Researcher: The target is a DUF2442 domain-containing protein from a Betaproteobacteria bacterium.

Target sequence: MSEQNEIKLTEEMLAKAAAAGEKELERPRAIAVRYNAERVRLVIALVSGAMLDIPLPMTERLANASERERSVMALAPFGLGTHWPLIDEDLYVPRLVERYTASVIGLAAS

Starting minibinder: MIKVKELDAEVRPAEEEPDSVEVIVKEDVSDDPLVVVAYDKETGELTPALAYPIGKNRYIAQAPLGDYYRVFKVL

In silico complex, binder last:
């Protein structure tokens, strides 16, 4: 069955996409996340072996969420995102790490 | 020949990530990365990128901001 297509994905285009995507996997990624309700903090274990303990980012949805809603969370497959299913909120892990790191070292960007 | 399914998706600039776009798909798909193709109407260039899952139906891709985007699942 022939059909006219404006875009035909070739192996070359998929390879270019994969090469561009490699830079994303070089960014800080999580292997585990959890919420510390007593201190209102997010704990992130990174692929690098580092462990971060940061204030829970207070987006509108997280700020208005109950303790239970904040505690039910999951990690996206490549560790690039953390998801709160009860409030349908997602945070991008590399940005969280970079923001925290910038906050800690104040004088220079990493 | 690569077999793909084009997805109905919204693509928008990623907040605080100037070299990235967010992709929101309208249906549940696998946790595998998606292919995003950005089109620049001034140059006619197609720029393919991978979109990685970061949440429910939500993906991120390092791709230039284009005039139009098409999103595919590789089968």
């Amino acid at each position: 069955m022939s059909e006219q297509n404006e875009i035909k994905l070739t192996e070359e285009m998929l390879a270019k996409a994969a090469a561009a995507g490699e830079k994303e996997l070089e960014r800080p990624r999580a292997i585990a996340v959890r919420y510390n309700a007593e201190r209102v903090r997010l704990v992130i274990a990174l692929v690098s072996g580092a462990m971060l303990d940061i204030p829970l980012p207070m987006t509108e949805r997280l700020a208005n969420a109950s303790e239970r809603e904040r505690s039910v969370m999951a990690l996206a497959p490549f560790g690039l995102g953390t998801h709160w299913p009860l409030i349908d909120e997602d945070l991008y892990v590399p940005r969280l790490v970079e923001r925290y790191t910038a906050s800690v070292i104040g004088l220079a960007a990493s | 020949m690569i077999k793909v399914k084009e997805l109905d998706a919204e693509v928008r600039p990623a907040e605080e990530e100037p070299d990235s776009v967010e992709v929101i798909v309208k249906e549940d798909v696998s946790d595998d990365p998606l292919v995003v193709v950005a089109y620049d109407k001034e140059t006619g260039e197609l720029t393919p990128a991978l979109a990685y899952p970061i949440g429910k139906n939500r993906y991120i891709a390092q791709a230039p901001l284009g005039d139009y985007y098409r999103v595919f699942k590789v089968l």

Modeller: All structures and binding effects here are computed, not measured, and may be mistaken.

Researcher: What does I54->V + F72->Y do to the binder?

Modeller: This candidate is predicted to bind more weakly than the starting design, which remains our template. Valine keeps strand residue 54 against target L80, G81 and Y92. Tyrosine trades packing against target I7 for a hydrogen bond to its backbone. Either replacement could be responsible.

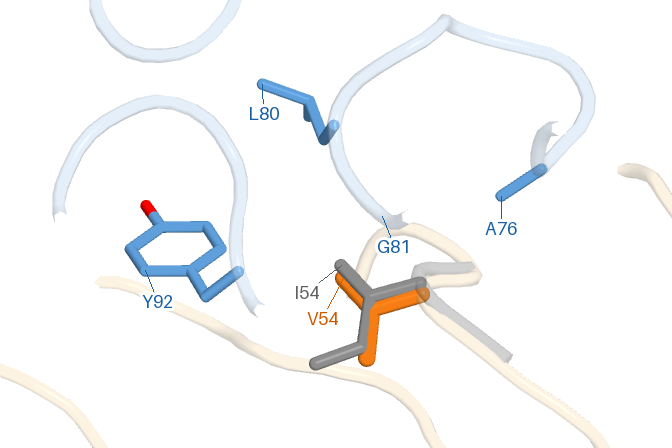
Binder I54->V beside target L80, G81 and Y92, with the old side chain gray, the new one orange and target residues blue. Only one of the repeated predictions is pictured each time, with dashes for its possible hydrogen bonds; the text follows the consensus of the predictions, so the two can differ.

Researcher: And I54->R + F72->Q?

Modeller: It underperforms in silico. Arginine forms a salt bridge with target D90 but leaves L80, G81 and Y92, while glutamine only grazes target L9. The charge pair apparently cannot repay the lost nonpolar packing.

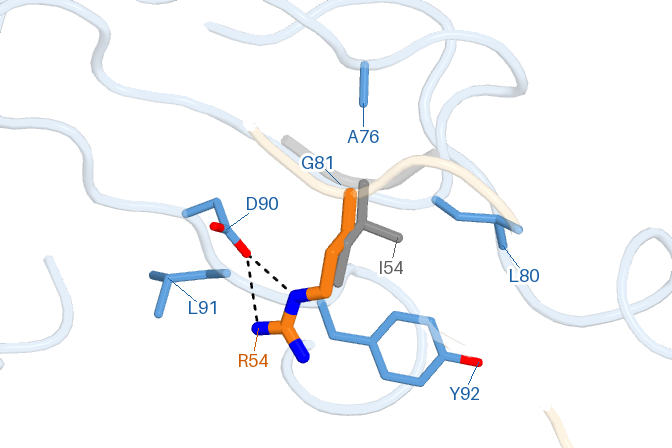
Binder I54->R near target L80, D90 and Y92.

Researcher: What about E17->W + I54->N?

Modeller: Expect a much weaker binder. It removes a loop glutamate that pairs with target R27 and the isoleucine beside target L80. No reliable bound arrangement emerges, so the new contacts are unknown.

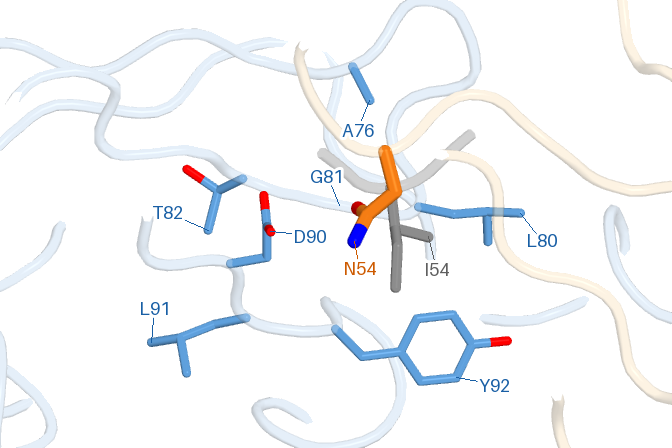
Binder I54->N with target L80, G81 and Y92.

Researcher: How does I2->L + Y52->L fare?

Modeller: Binding is predicted to weaken. On the binder strand, Y52 spans target G21, E24, L25, F78 and L80. Leucine loses G21 and F78, suggesting that a ring fills this space better. The replacement at binder position 2 also shifts contacts, from target E11 to L9 and T10, so the blame is uncertain.

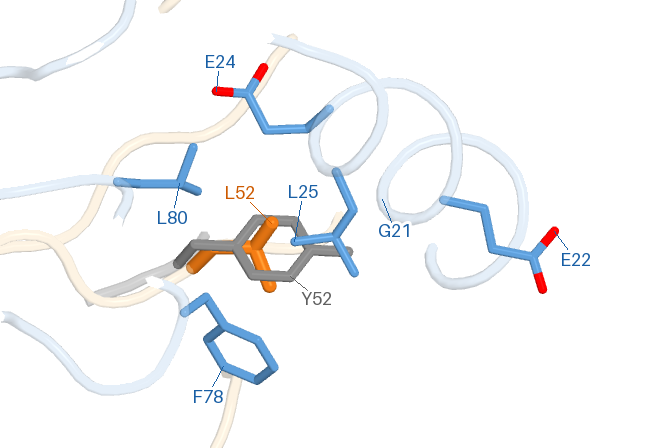
Binder Y52->L among target G21, E24, L25, F78 and L80.

Researcher: What happens with E17->D + Q62->Y?

Modeller: The candidate is expected to be a weaker binder. The shorter aspartate keeps the salt bridge to target R27 but no longer reaches Y92. Tyrosine still rests against target K23, without glutamine's hydrogen bond to E24. Both losses may matter.

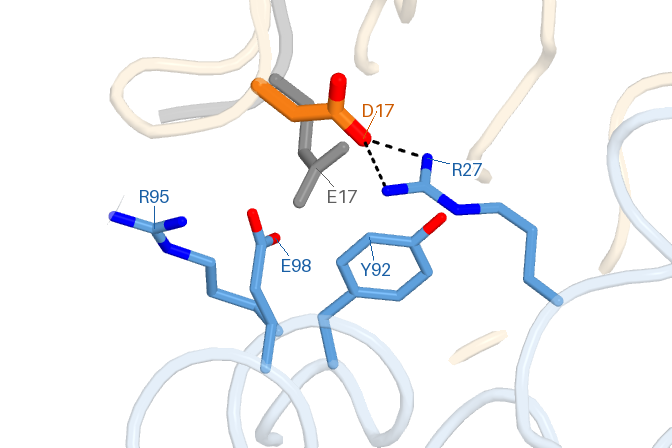
Binder E17->D near target R27, Y92 and E98.

Researcher: And P48->D + K56->Y?

Modeller: It underperforms badly in silico. Binder P48 nestles against M13, K16 and A17 on a target helix, whereas aspartate makes little contact, plausibly because a charge suits that largely nonpolar patch poorly. The loop tyrosine meets target H83, but contacts elsewhere with target M13 and L9 disappear.

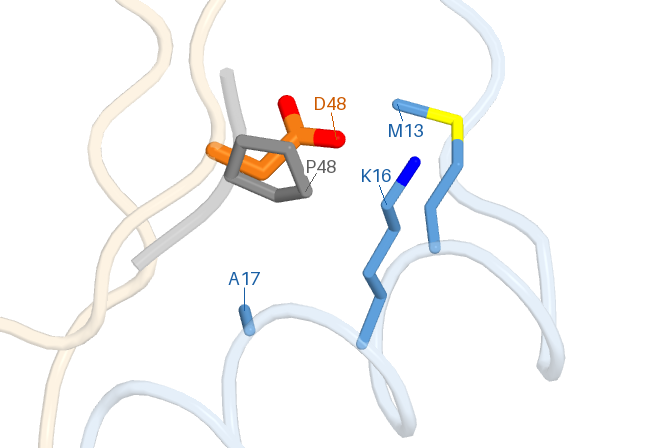
Binder P48->D beside target M13, K16 and A17.

Researcher: What of P48->D + Y52->V?

Modeller: That pair is predicted to bind far more weakly, and the binder cannot be placed with confidence. The original proline and tyrosine both lie against helical target residues, so their strand probably loses two anchors at once.

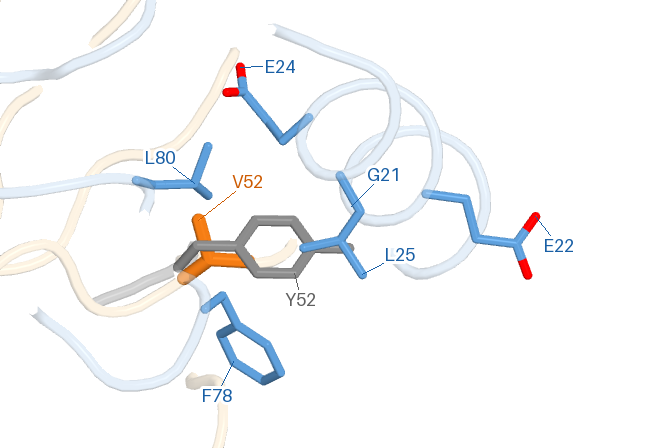
Binder Y52->V with target G21, L25, F78 and L80.

Researcher: How about E17->P + P33->Q, both in loops?

Modeller: Weaker binding is predicted. The new proline touches target R27 and Y92 but cannot form glutamate's salt bridge. Glutamine only brushes target F78, where the old proline packed, although binder D32 picks up that contact.

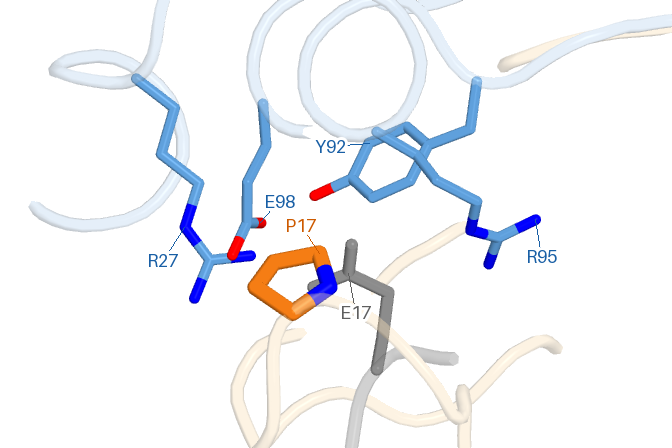
Binder E17->P near target R27 and Y92.

Researcher: What does E16->K + I54->E give?

Modeller: A much weaker binder is expected. Lysine gives up the salt bridge to target R99, and glutamate exchanges isoleucine's packing for a place beside target D90. Each replacement faces a charge of its own sign, which probably hurts.

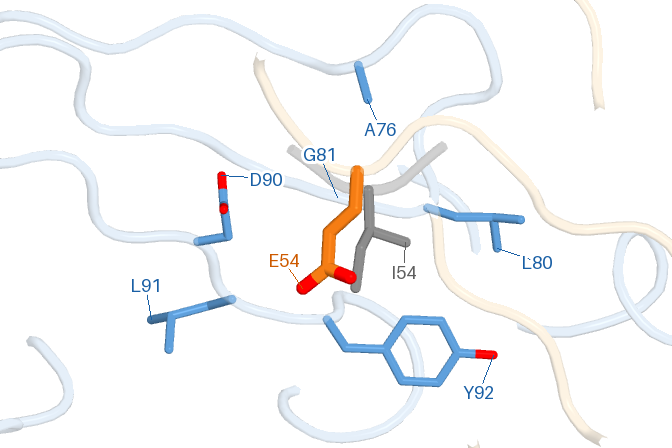
Binder I54->E near target L80, D90 and Y92.

Researcher: And Y52->F + F72->W?

Modeller: This candidate is predicted to bind more tightly and becomes the template. Phenylalanine retains tyrosine's packing partners without the hydrogen bond to the target G21 backbone, so that bond seems dispensable. Tryptophan keeps target I7 and L9, perhaps covering them more fully, and binder V35 gains target L14. Neither replacement can be credited alone.

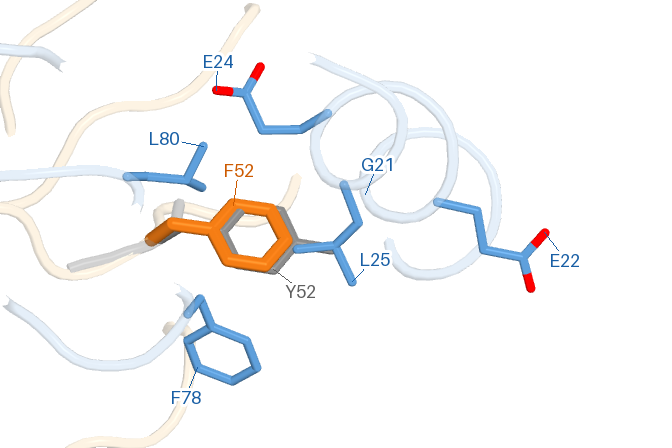
Binder Y52->F among target G21, E24, L25, F78 and L80.

Researcher: On that template, what about Y39->F + Q62->T?

Modeller: It performs about the same in silico, so the template stays. Threonine preserves the hydrogen bond to target E24. Binder Y39 only skims target I7, so little seems lost when phenylalanine makes no lasting contact.

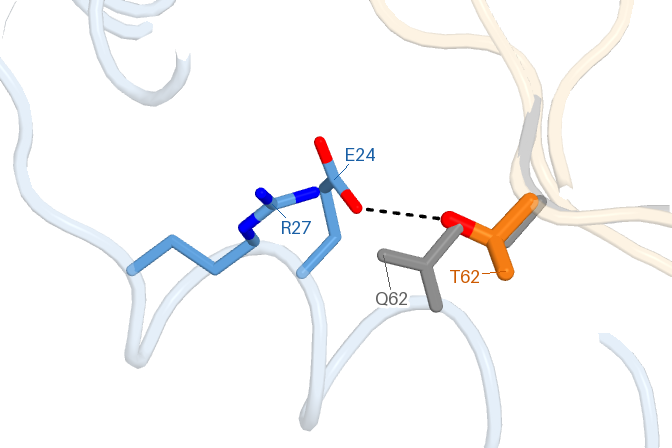
Binder Q62->T beside target E24 and R27.

Researcher: How does L46->M + L50->G compare?

Modeller: It is predicted to bind much more weakly. Binder L46 covers target I7 and M13, but methionine scarcely reaches I7. Binder L50 lies over target A17, A18 and G21, while glycine offers just a backbone hydrogen bond to A17. Such small helix residues probably need a substantial side chain opposite them.

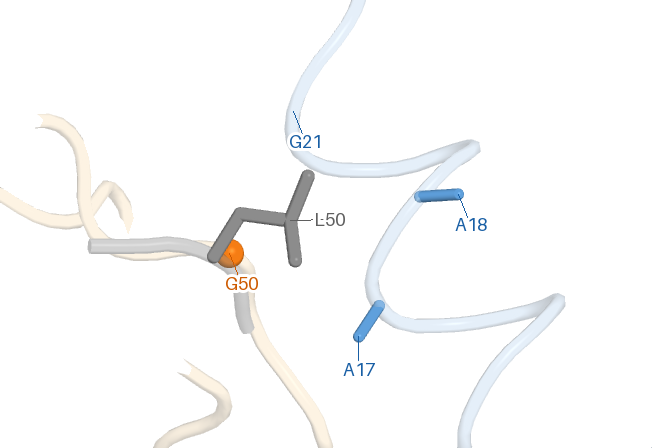
Binder L50->G facing target A17, A18 and G21.

Researcher: And E17->L + P48->G?

Modeller: It underperforms the template in silico. Leucine stays against target Y92 and R95 but forfeits the R27 salt bridge. Glycine, lacking proline's ring, hardly engages target M13, K16 and A17.

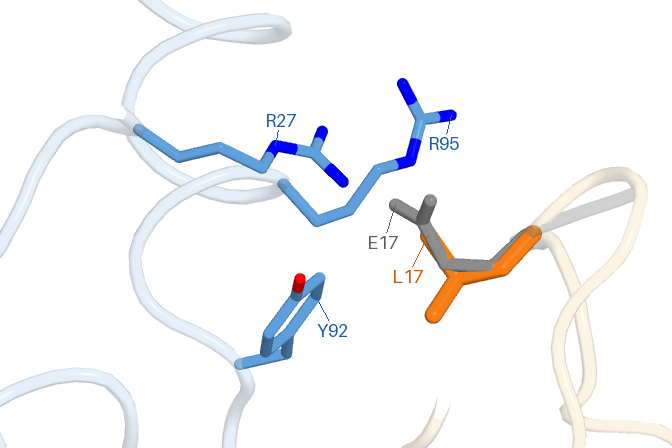
Binder E17->L near target R27, Y92 and R95.

Researcher: What about P48->G + R58->Q?

Modeller: Far weaker binding is predicted. Glycine again lets go of the target helix, and glutamine loses the strand arginine's salt bridge to target D90. The steeper drop than in the previous candidate suggests that binder R58 matters, though it is never replaced alone.

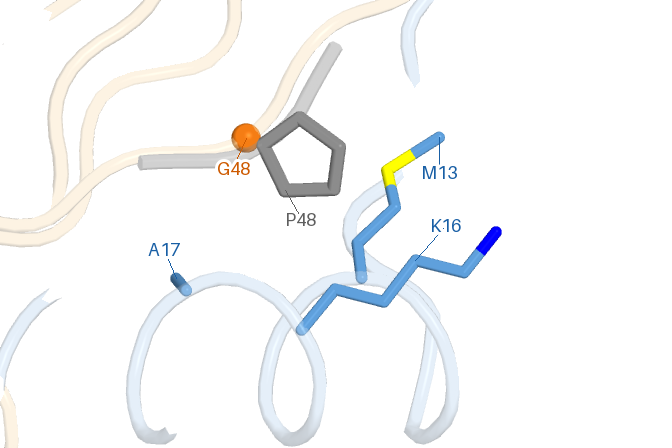
Binder P48->G beside target M13, K16 and A17.

Researcher: What comes of V37->F + P48->N?

Modeller: It is expected to be a weaker binder. Both positions keep their target partners, so their own contacts do not explain it. Nearby, binder L46 and W72 lose target I7, and binder V35 loses target L14, hinting at a disturbed fit.

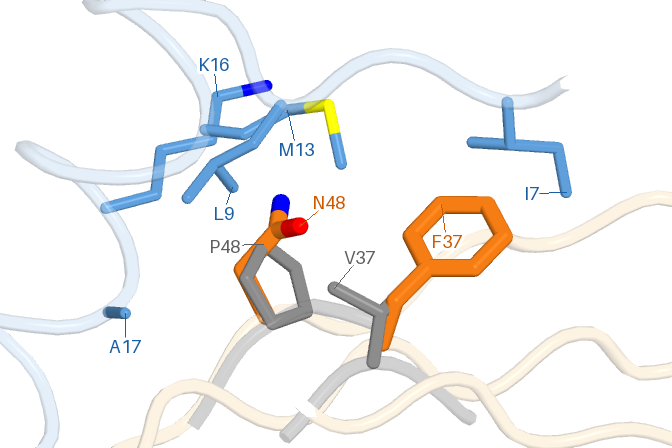
Binder V37->F + P48->N with target I7, M13, K16 and A17.

Researcher: And E16->D + I60->R?

Modeller: It outperforms the template in silico and takes its place. Binder E16 only grazes target R95 and R99, whereas D16 packs against R95 and adds a backbone hydrogen bond. Arginine keeps isoleucine's contact with target Y92. The closer loop contact may help, but the replacements are not separated, and other contacts are lost, including binder Q62's hydrogen bond to target E24.

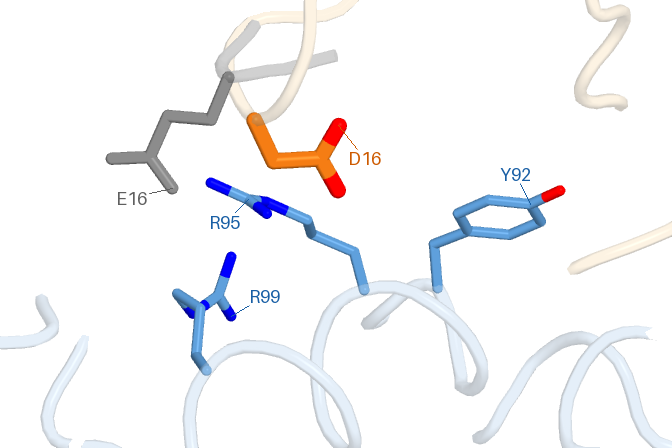
Binder E16->D near target Y92, R95 and R99.

Researcher: From there, what does E17->Y + I54->V do?

Modeller: Predicted binding is essentially unchanged, and neither replacement is kept. Tyrosine swaps the salt bridge to target R27 for a hydrogen bond and packs against R27, Y92 and R95. Valine holds target L80 and G81 but loses D90. Gains and losses may cancel.

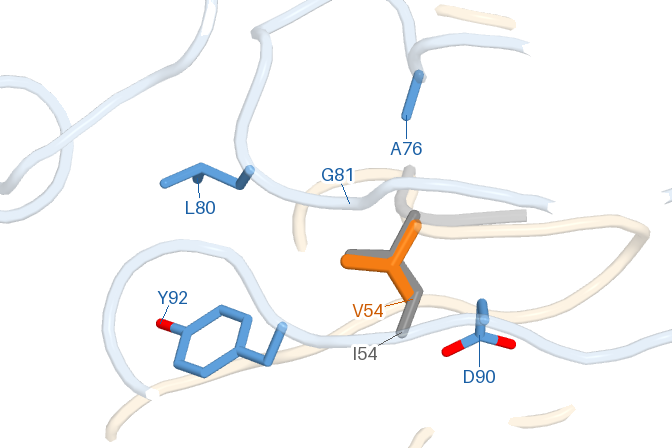
Binder I54->V beside target L80, G81 and D90.

Researcher: Which design is best overall?

Modeller: The one carrying E16->D + Y52->F + I60->R + F72->W. It is predicted to bind much more tightly than the start, with a confidently modelled interface.

Its sequence: MIKVKELDAEVRPAEDEPDSVEVIVKEDVSDDPLVVVAYDKETGELTPALAFPIGKNRYRAQAPLGDYYRVWKVL

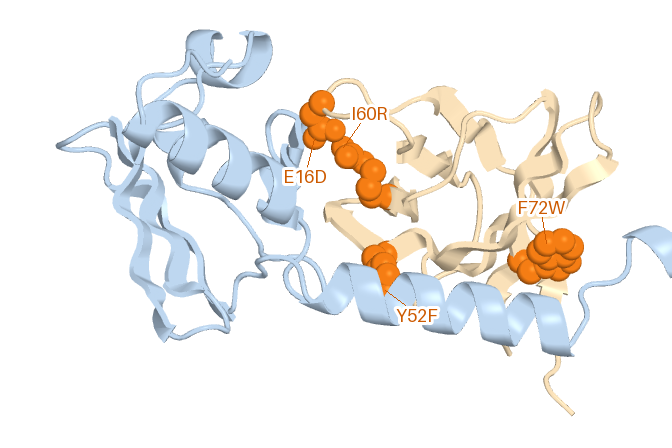
The final complex, with the target pale blue, the binder pale orange and side chains that differ from the start as orange spheres.

Researcher: What does this target want from a binder?

Modeller: The replacements come in pairs, so single-position preferences are inferred. The predictions favor a nonpolar binder strand: proline at 48 against target M13, K16 and A17, leucines at 46 and 50, an aromatic ring at 52 reaching target L25, F78 and L80, and isoleucine at 54 beside target L80 and G81. A large aromatic at binder position 72 suits target L9.

Around that core, they favor binder R58 facing target D88 and D90, binder D16 against target R95, and binder R60 against target Y92. Binder E17 pairs with target R27, though tyrosine may serve there too. They disfavor stripping side chains from the core strand, putting polar or charged residues at binder positions 48 or 54, removing the ring at 52, and trading packing or salt bridges for contacts between like charges.